The starting design is an 85-residue minibinder that lays two helices against a DUF2786 domain-containing protein from Dysgonomonas.

Target: MTKSDLIRKIKLILKHDNINKAENAGAKQGLEKALEILESNQRDLSGLDELDTTQAKAIAKFAIDFNNMKHNGEFFVALGESIEGKVPDEQFYKKLWKIMDEQNKKS

Starting binder: SELEELKKRLSRLEIIKELSEIALDGVEDWWENFGQPEIAATKDEEEKERIRRRKERAQKGFNELIEALEERIEKVKEKIKEAEQ

Computed backbone of the complex, before any changes:
């Protein structure tokens, strides 16, 4: 997946009605910041502390990590390896619920 | 309301799933543009095996995540249908 493909996919998510719902404000903020990061080729962590939620910061950091990879997919490979065998267990669902609960408190 | 909370939960899960699918596309892109060419260029059988295993583990990780999200999404959709009756 090229940077252009990634930018296109993020823009498609941002056009969807679902992203504009209040419960997705953190994801929207993070994706908007991610576009800025990808388009500017930003490689440092500047500006991430200004984001409102952990989710927004994680999405923005993902874009920074993408810019720092030697190959476009290297970040995704490392991330996929890190979650292998852990996803269908109780800790995975607790992490998902924690992300959802954080967004609820902000709303 | 319980129904509104369920709908919020569904919309958040759908966004997480879309992001996970993008990540899986990234693994497949790495495999096609780096992994396979590197295997073809490398004579070291242990290095070839390492590269194949990286792809398999990463792909399995995101497939497992996406499947878990799909299952959770379907359960939440069922609860929404019940609450709307």
């Amino acid at each position: 997946m090229t940077k252009s493909d990634l930018i296109r996919k993020i823009k498609l998510i941002l056009k969807h009605d679902n992203i504009n719902k209040a419960e997705n404000a953190g994801a929207k903020q993070g994706l908007e910041k991610a576009l800025e990061i990808l388009e500017s080729n930003q490689r440092d962590l500047s500006g991430l502390d200004e984001l409102d939620t952990t989710q927004a910061k994680a999405i923005a950091k993902f874009a920074i990590d993408f810019n720092n990879m030697k190959h476009n997919g290297e970040f995704f490979v490392a991330l996929g390896e890190s979650i292998e065998g852990k996803v269908p267990d109780e800790q995975f669902y607790k992490k998902l619920w924690k992300i959802m609960d954080e967004q609820n408190k902000k709303s | 309301s319980e129904l509104e909370e369920l709908k919020k939960r569904l919309s958040r899960l759908e966004i997480i799933k879309e992001l996970s699918e993008i990540a899986l596309d990234g693994v497949e892109d790495w495999w096609e543009n780096f992994g396979q060419p590197e295997i073809a260029a490398t004579k070291d059988e242990e290095e070839k095996e390492r590269i194949r295993r990286r792809k398999e583990r990463a792909q399995k990780g995101f497939n497992e995540l996406i499947e878990a999200l799909e299952e959770r999404i379907e359960k939440v959709k069922e609860k929404i249908k019940e609450a709307e009756q």

Binder Ala23, Val27, Trp30, Ala58 and Phe62 cover the target helix around Phe76, Val77 and Gly80. Along the binder's second helix, Arg54, Arg57 and Lys60 pair with target Glu74, Glu81 and Glu84, while the early part of its first helix rests on target Ile19, Glu23 and Asn24. The structures here are modeled, so every effect on binding is a prediction rather than a measurement.

Edits always refer to the binder. Each round is compared with the reference, meaning the best design so far.

## Round 1

Phe34Gly + Ala68His leaves predicted binding about the same, so the starting design remains the reference. Phe34 only grazes target His71, and glycine has no lasting contact. His68 exchanges alanine's contact with target Tyr93 for packing and a backbone hydrogen bond at Pro88. Elsewhere, binder Arg54 loses its salt bridge to target Glu74, so gains and losses may cancel.

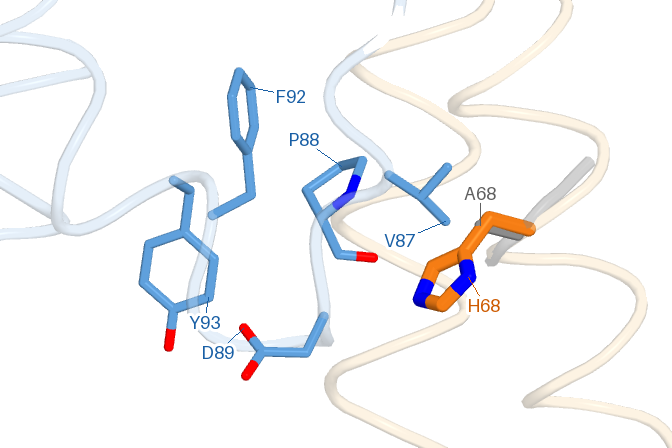
Ala68His near target Pro88, Phe92 and Tyr93, with the old side chain gray, the new one orange and the target's residues blue. In every panel, a dashed line is a polar contact in that particular model; the description keeps to bonds found in a majority of the models.

## Round 2

Arg12Leu + Asp29Thr is a poorer predicted binder and is dropped. In the reference, Arg12 lies against target Glu23 and Asp29 hydrogen-bonds to the backbone of target Met1. Both edits remove a charge from a polar contact, which may matter, but the variant has no reliable placement to inspect.

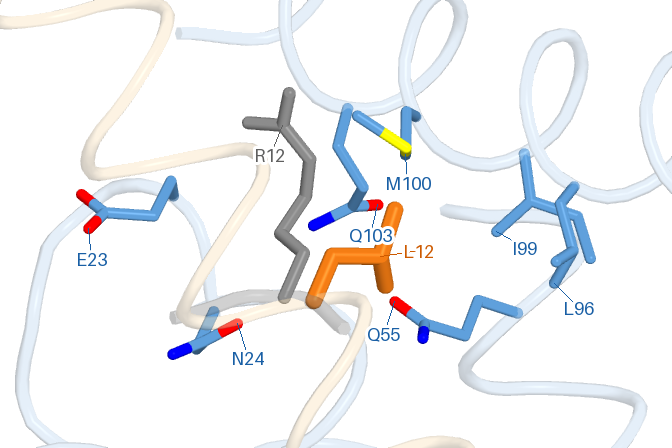
Arg12Leu overlaid on the earlier pose, near target Glu23, Asn24 and Met100.

## Round 3

Glu18Asp + Asp29Asn also gives a poorer predicted binder, with an uncertain pose, and is not kept. Aspartate shortens the side chain that reaches target Ile13, and asparagine neutralizes the one beside target Met1. Both replacements of Asp29 remove its charge, but neither is tested alone.

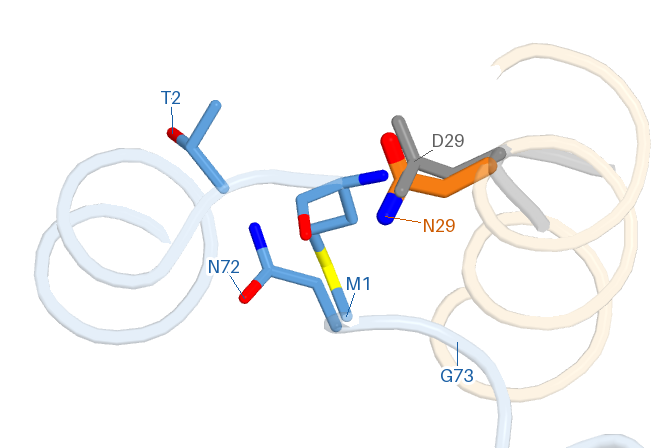
Asp29Asn overlaid on the earlier pose, near target Met1, Thr2 and Asn72.

## Round 4

With Arg12Ala + Gly61Tyr, the design is a much poorer predicted binder and is discarded. Alanine removes most of the side chain that meets target Glu23. Gly61 skims target Gly80, Ile83 and Glu84, where a tyrosine ring may not fit. That is an inference from the reference, since the variant finds no convincing pose.

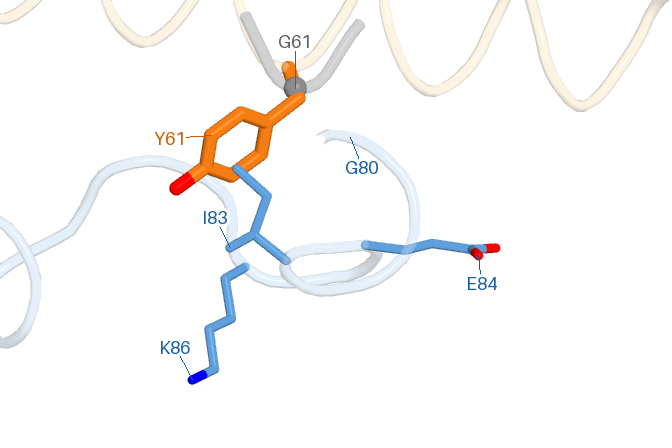
Gly61Tyr beside target Gly80, Ile83 and Glu84.

## Round 5

Ile15Glu + Asp25Gln makes a much better predicted binder, which becomes the reference. The pose shifts. Where Ile15 touches target Ile19 and Asn24, Glu15 instead packs against target Trp97 and hydrogen-bonds to it, as a carboxylate can with an indole NH. Gln25 gives up aspartate's salt bridge to target Lys9 and its contact with Met1.

Binder Lys8 and Ser11 release the target's Glu23 region, while binder Arg9 pairs with target Glu90 and binder Leu19 reaches target Met100 and Asn104. The new seating probably explains the gain, despite putting Glu15 near the like charge of target Asp101. Either edit could be driving it.

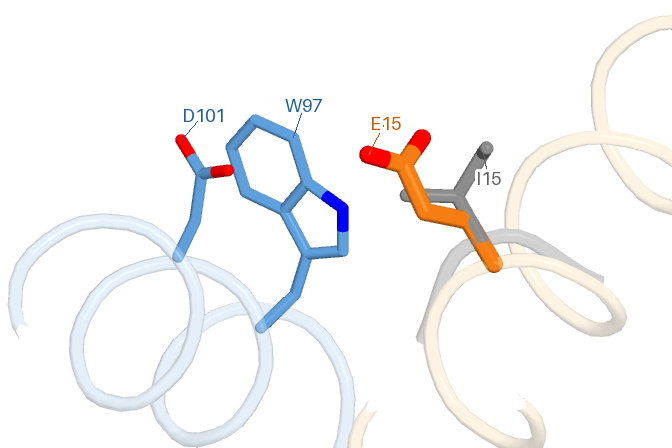
Ile15Glu near target Trp97 and Asp101, with the old binder overlaid on the new pose.

## Round 6

Ile16Leu + Gly26Lys yields a better predicted binder and takes over as the reference. Leu16 keeps isoleucine's contacts with target Tyr93 and Trp97 and adds Leu96. Lys26 lies against target Phe76, which glycine hardly reaches. Binder Leu19 trades target Asn104 for Trp97, and binder Phe62 gains target Phe76. Fuller coverage of these hydrophobic residues is a plausible explanation.

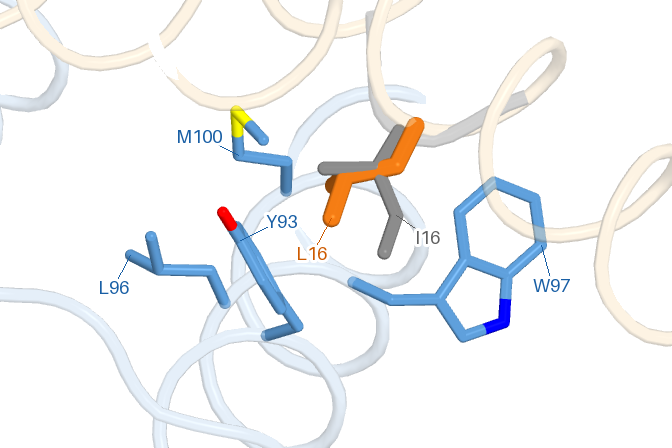
Ile16Leu among target Tyr93, Leu96, Trp97 and Met100.

## Round 7

Lys26Glu + Arg54Val + Arg57Glu + Leu65Val is a far poorer predicted binder, has no dependable pose and is set aside. Three positive charges vanish and two negative ones appear near an acidic surface. Valine cannot reproduce Arg54's salt bridge to target Glu81, and it has less reach than Leu65 toward target Ile83, Tyr93 and Leu96. Charge and packing could both contribute.

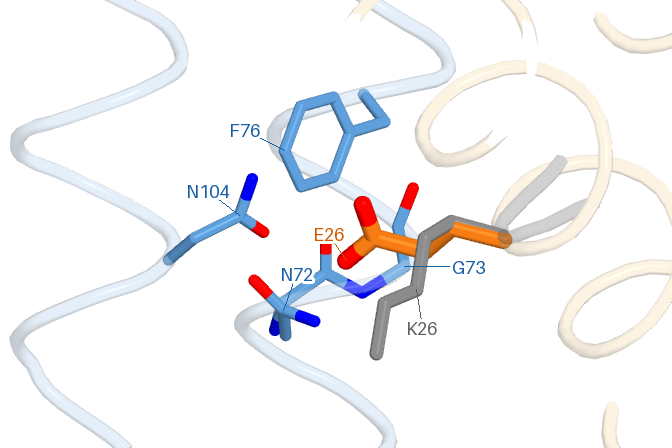
Lys26Glu overlaid on the earlier pose, near target Asn72, Phe76 and Asn104.

## Round 8

Arg9Lys + Leu19Glu + Lys26Val + Phe34Arg produces a much poorer predicted binder, so the reference stands. Lys9 still pairs with target Glu90, and Val26 still touches target Phe76. Glu19 replaces packing against target Trp97 with a hydrogen bond to Asn104. Arg34 forms a salt bridge with target Glu74, abandoning the ring's contacts with Phe66, Met69 and Lys70. The new polar bonds apparently do not repay the lost hydrophobic packing.

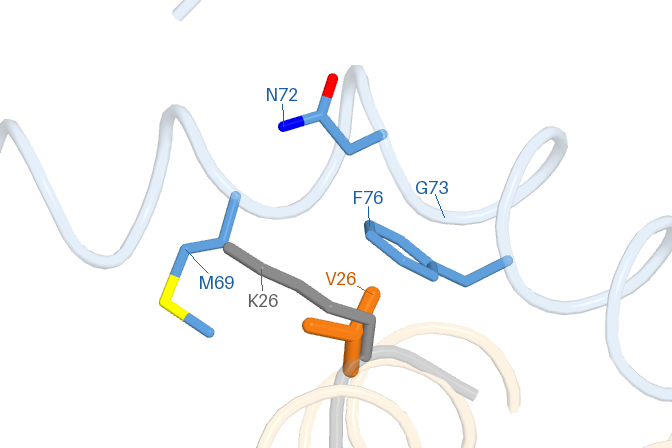
Lys26Val near target Met69, Gly73 and Phe76, with the old binder overlaid on the new pose.

## Round 9

Predicted binding is essentially unchanged by Arg52Ile + Ala58Ser, and the pair is not adopted. Position 52 has no stable target contact either way. Ser58 keeps alanine's fit against target Val77 and Gly80 and adds hydrogen bonds to the backbone of Phe76 and Val77. The hydroxyl fits, with no evident net benefit.

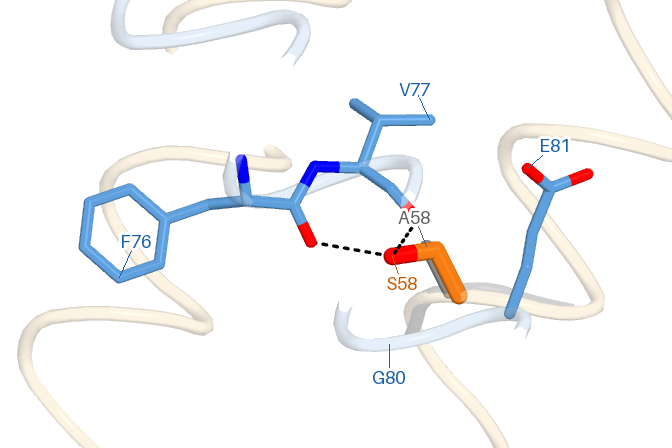
Ala58Ser against target Phe76, Val77 and Gly80.

## Round 10

Lys26Arg + Phe34Met + Lys60Ile + Leu65Gln comes out a far poorer predicted binder and is left behind. No trustworthy pose emerges, but the reference suggests some costs. Isoleucine cannot make Lys60's salt bridge to target Glu84, and Gln65 brings an amide to the hydrophobic patch around target Ile83 and Leu96. The other edits alter the packing against target Phe76 and Phe66.

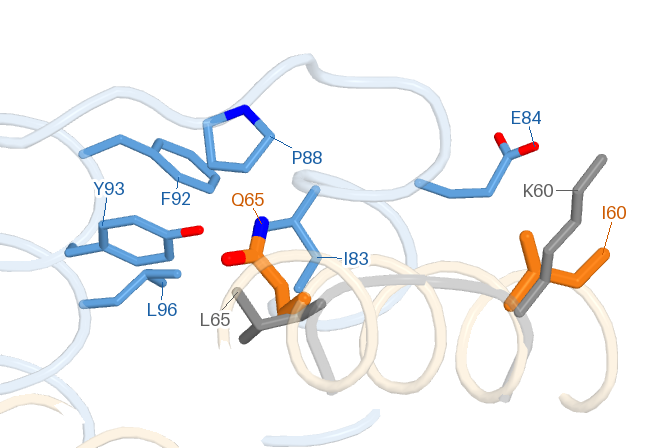
Leu65Gln and Lys60Ile overlaid on the earlier pose, near target Ile83, Glu84, Tyr93 and Leu96.

## Round 11

Ala58Gly + Lys79Glu is neither a better nor a poorer predicted binder, and the reference holds. Without its methyl group, position 58 only brushes target Val77, Gly80 and Glu81. Binder Arg57 gains a hydrogen bond to the backbone of target Glu81, perhaps compensating. Position 79 stays off the interface.

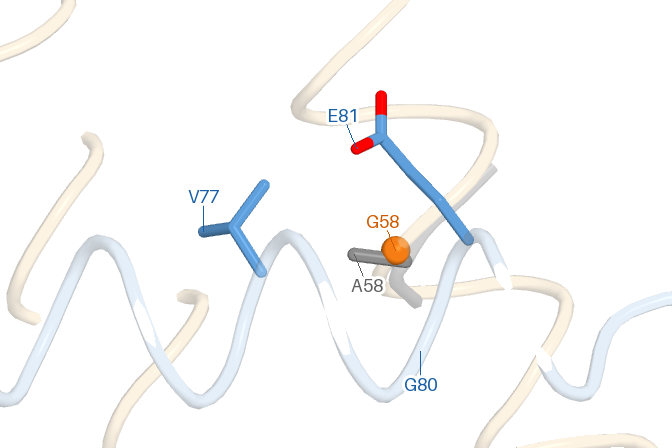
Ala58Gly beside target Val77, Gly80 and Glu81.

## Round 12

Glu38Asp + Ala58Glu gives a much poorer predicted binder that cannot be placed reliably, and it is dropped. Glu38 hardly meets target Thr2, so position 58 is the likelier cause. Glutamate would push a long, charged side chain into the tight space at target Val77 and Gly80, close to the negative Glu81.

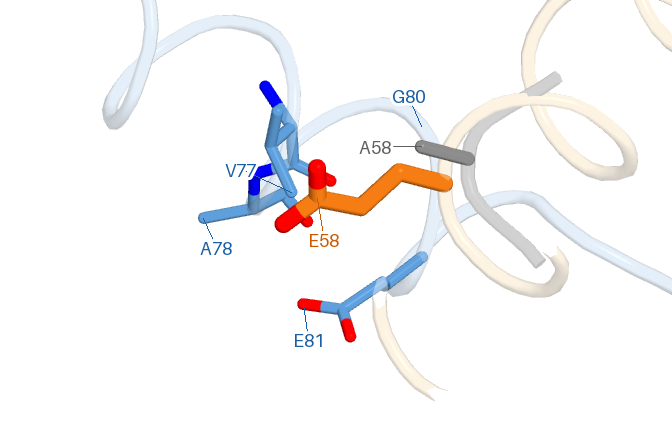
Ala58Glu overlaid on the earlier pose, near target Val77, Gly80 and Glu81.

## Round 13

Leu19Met + Ala58Ser + Lys60Arg + Arg72Glu is a better predicted binder and the new reference. Flexible Met19 extends leucine's contact with target Trp97 to Met100 and Asp101. Ser58 again bonds to the backbone of target Phe76 and Val77, Arg60 preserves the salt bridge to target Glu84, and binder Lys26 gains a hydrogen bond to target Asn104. Glu72 forfeits arginine's pairing with target Glu90.

Since Ala58Ser brings no clear gain in round 9, methionine's wider reach is an appealing explanation, though no variant isolates it.

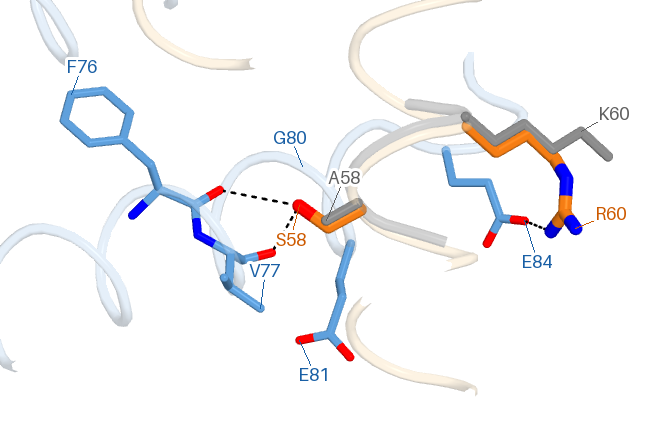
Ala58Ser and Lys60Arg along target Phe76, Val77, Gly80, Glu81 and Glu84.

## Round 14

Ser20Thr + Val27Gln + Arg54Lys + Leu65Phe results in a poorer predicted binder and is not carried forward. Thr20, like serine, only grazes target Met100, and Phe65 adds target Pro88 and Phe92 to leucine's contacts. However, Gln27 loses target Phe76, Lys54 lacks the salt bridge to target Glu81, and binder Ser58 loses its bond to target Phe76. Binder Arg57 switches from target Glu84 to Glu81. Extra packing at the edge seems not to offset a looser center.

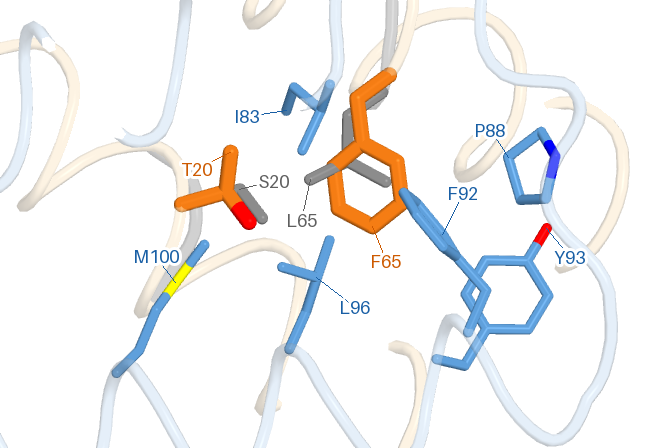
Leu65Phe and Ser20Thr near target Ile83, Pro88, Phe92, Tyr93 and Met100.

## Round 15

Glu15Trp + Leu16Trp makes a far poorer predicted binder, leaving the reference in place. Trp15 touches target Trp97 without glutamate's hydrogen bond. Trp16 meets target Glu90 and Tyr93 but loses Leu96 and Trp97. Binder Leu13 and Met19 also shed contacts, suggesting that the two bulky rings disrupt a close fit.

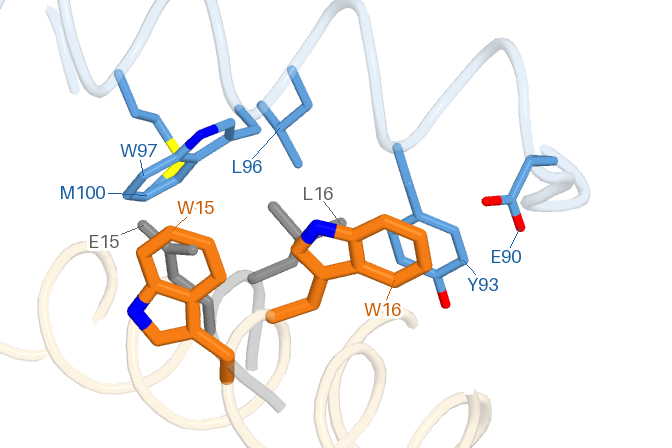
Leu16Trp and Glu15Trp near target Glu90, Tyr93, Leu96 and Trp97.

## Round 16

Leu13Phe + Glu15Met + Val27Met + Ser58Met is likewise a much poorer predicted binder and is discarded. The pose moves. Phe13 adds target Trp97 to its Tyr93 contact, but Met15 leaves Trp97 for Met100. Met27 and Met58 both lose target Val77, and serine's backbone hydrogen bonds disappear. Binder Arg12 picks up target Trp97 and Asp101, yet the larger side chains appear to unseat the helices.

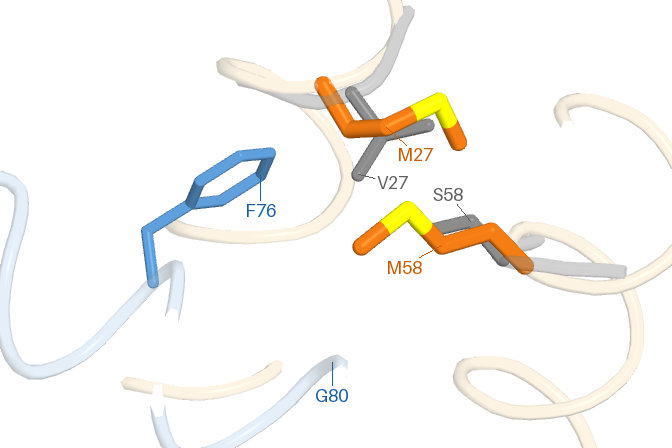
Ser58Met and Val27Met near target Phe76 and Gly80, with the old binder overlaid on the new pose.

## Round 17

Ala23Glu + Glu38Gln gives a far poorer predicted binder with no credible pose, so the reference stays. Ala23 sits directly against target Phe76, where glutamate would probably crowd the ring and bury a charge. Glu38, with only a faint contact at target Thr2, is the less likely cause.

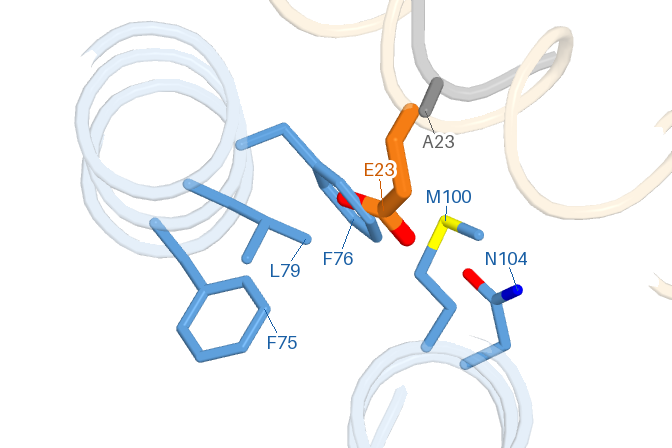
Ala23Glu overlaid on the earlier pose, near target Phe76, Leu79 and Met100.

## Round 18

Met19Leu + Val27Lys + Trp30Lys + Asn33Lys is set aside as a much poorer predicted binder, its pose unresolved. Leu19 restores a residue that is tolerated in earlier references, and Asn33 is peripheral. More suspect are the lysines replacing Val27 and Trp30, which between them cover target Gly73, Glu74, Phe76 and Val77. Even near acidic residues, positive charge seems a poor substitute for that packing.

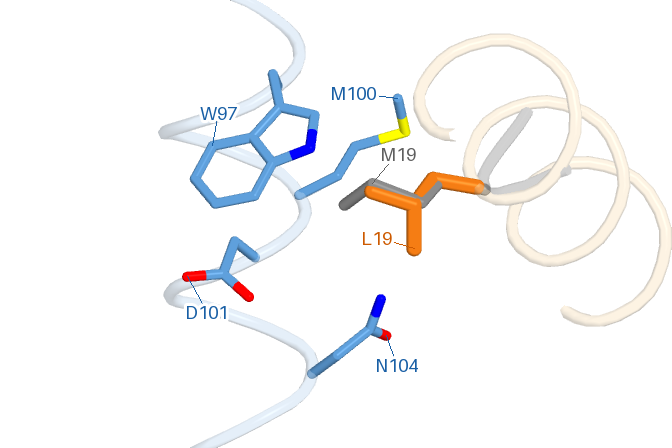
Met19Leu overlaid on the earlier pose, near target Trp97, Met100, Asp101 and Asn104.

## Round 19

With Glu15His + Lys26Phe, the design is a far poorer predicted binder and is not kept. Histidine removes the carboxylate that bonds to target Trp97. Phenylalanine might pack against target Phe76, but cannot make lysine's hydrogen bond to Asn104. With no reliable pose, the two effects cannot be separated.

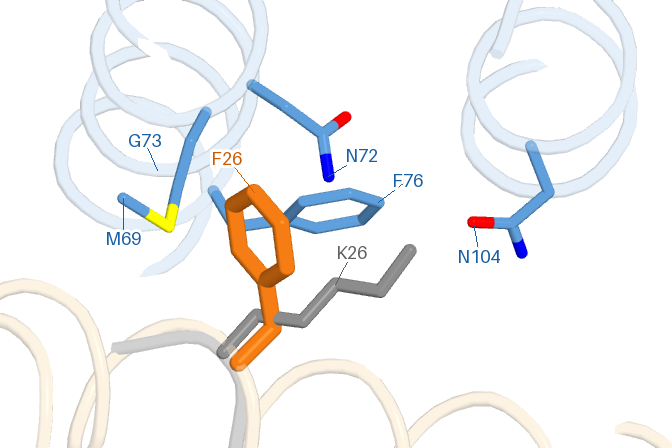
Lys26Phe overlaid on the earlier pose, near target Asn72, Phe76 and Asn104.

## What this target wants

The best design is the reference from round 13, a much better predicted binder than the start, with a confidently modeled interface. It carries Ile15Glu + Ile16Leu + Leu19Met + Asp25Gln + Gly26Lys + Ala58Ser + Lys60Arg + Arg72Glu.

Final binder: SELEELKKRLSRLEELKEMSEIALQKVEDWWENFGQPEIAATKDEEEKERIRRRKERSQRGFNELIEALEEEIEKVKEKIKEAEQ

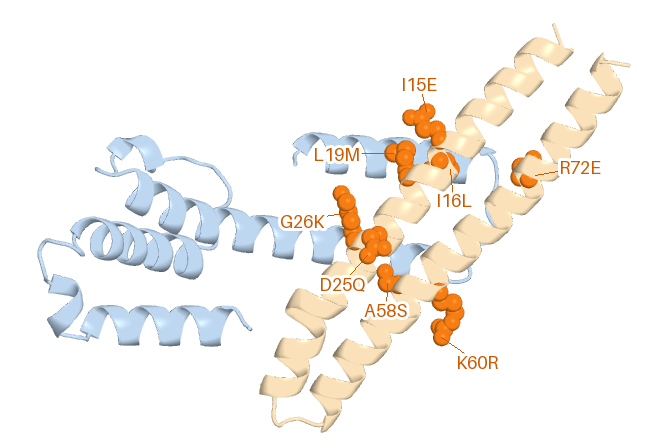
The final complex, with the target pale blue, the binder pale orange and the side chains that differ from the start as orange spheres.

The predictions favor hydrophobic coverage of two neighboring patches. Binder Ala23, Val27, Trp30 and Phe62 cover the target helix around Phe76 and Val77, with Phe34 extending to target Phe66 and Met69. Binder Leu13, Leu16, Met19, Leu65 and Leu69 cover target Tyr93, Leu96, Trp97 and Met100. Position 58, facing target Gly80, appears to need a small residue: glycine, alanine and serine are all tolerated.

Around that core, the models favor polar side chains with specific partners. Binder Glu15 bonds to target Trp97, and binder Lys26 lies along target Phe76 while bonding to Asn104. Arginines at binder positions 9, 54, 57 and 60 pair with target Glu90, Glu81 and Glu84.

The predictions argue against bulk or negative charge at positions 23 and 58, large rings at 15 and 16, polar replacements at 19, 27, 30 and 65, and stripping the positive charges that face the target's glutamates. Because every round combines edits, these patterns are firmer than the verdict on any single residue.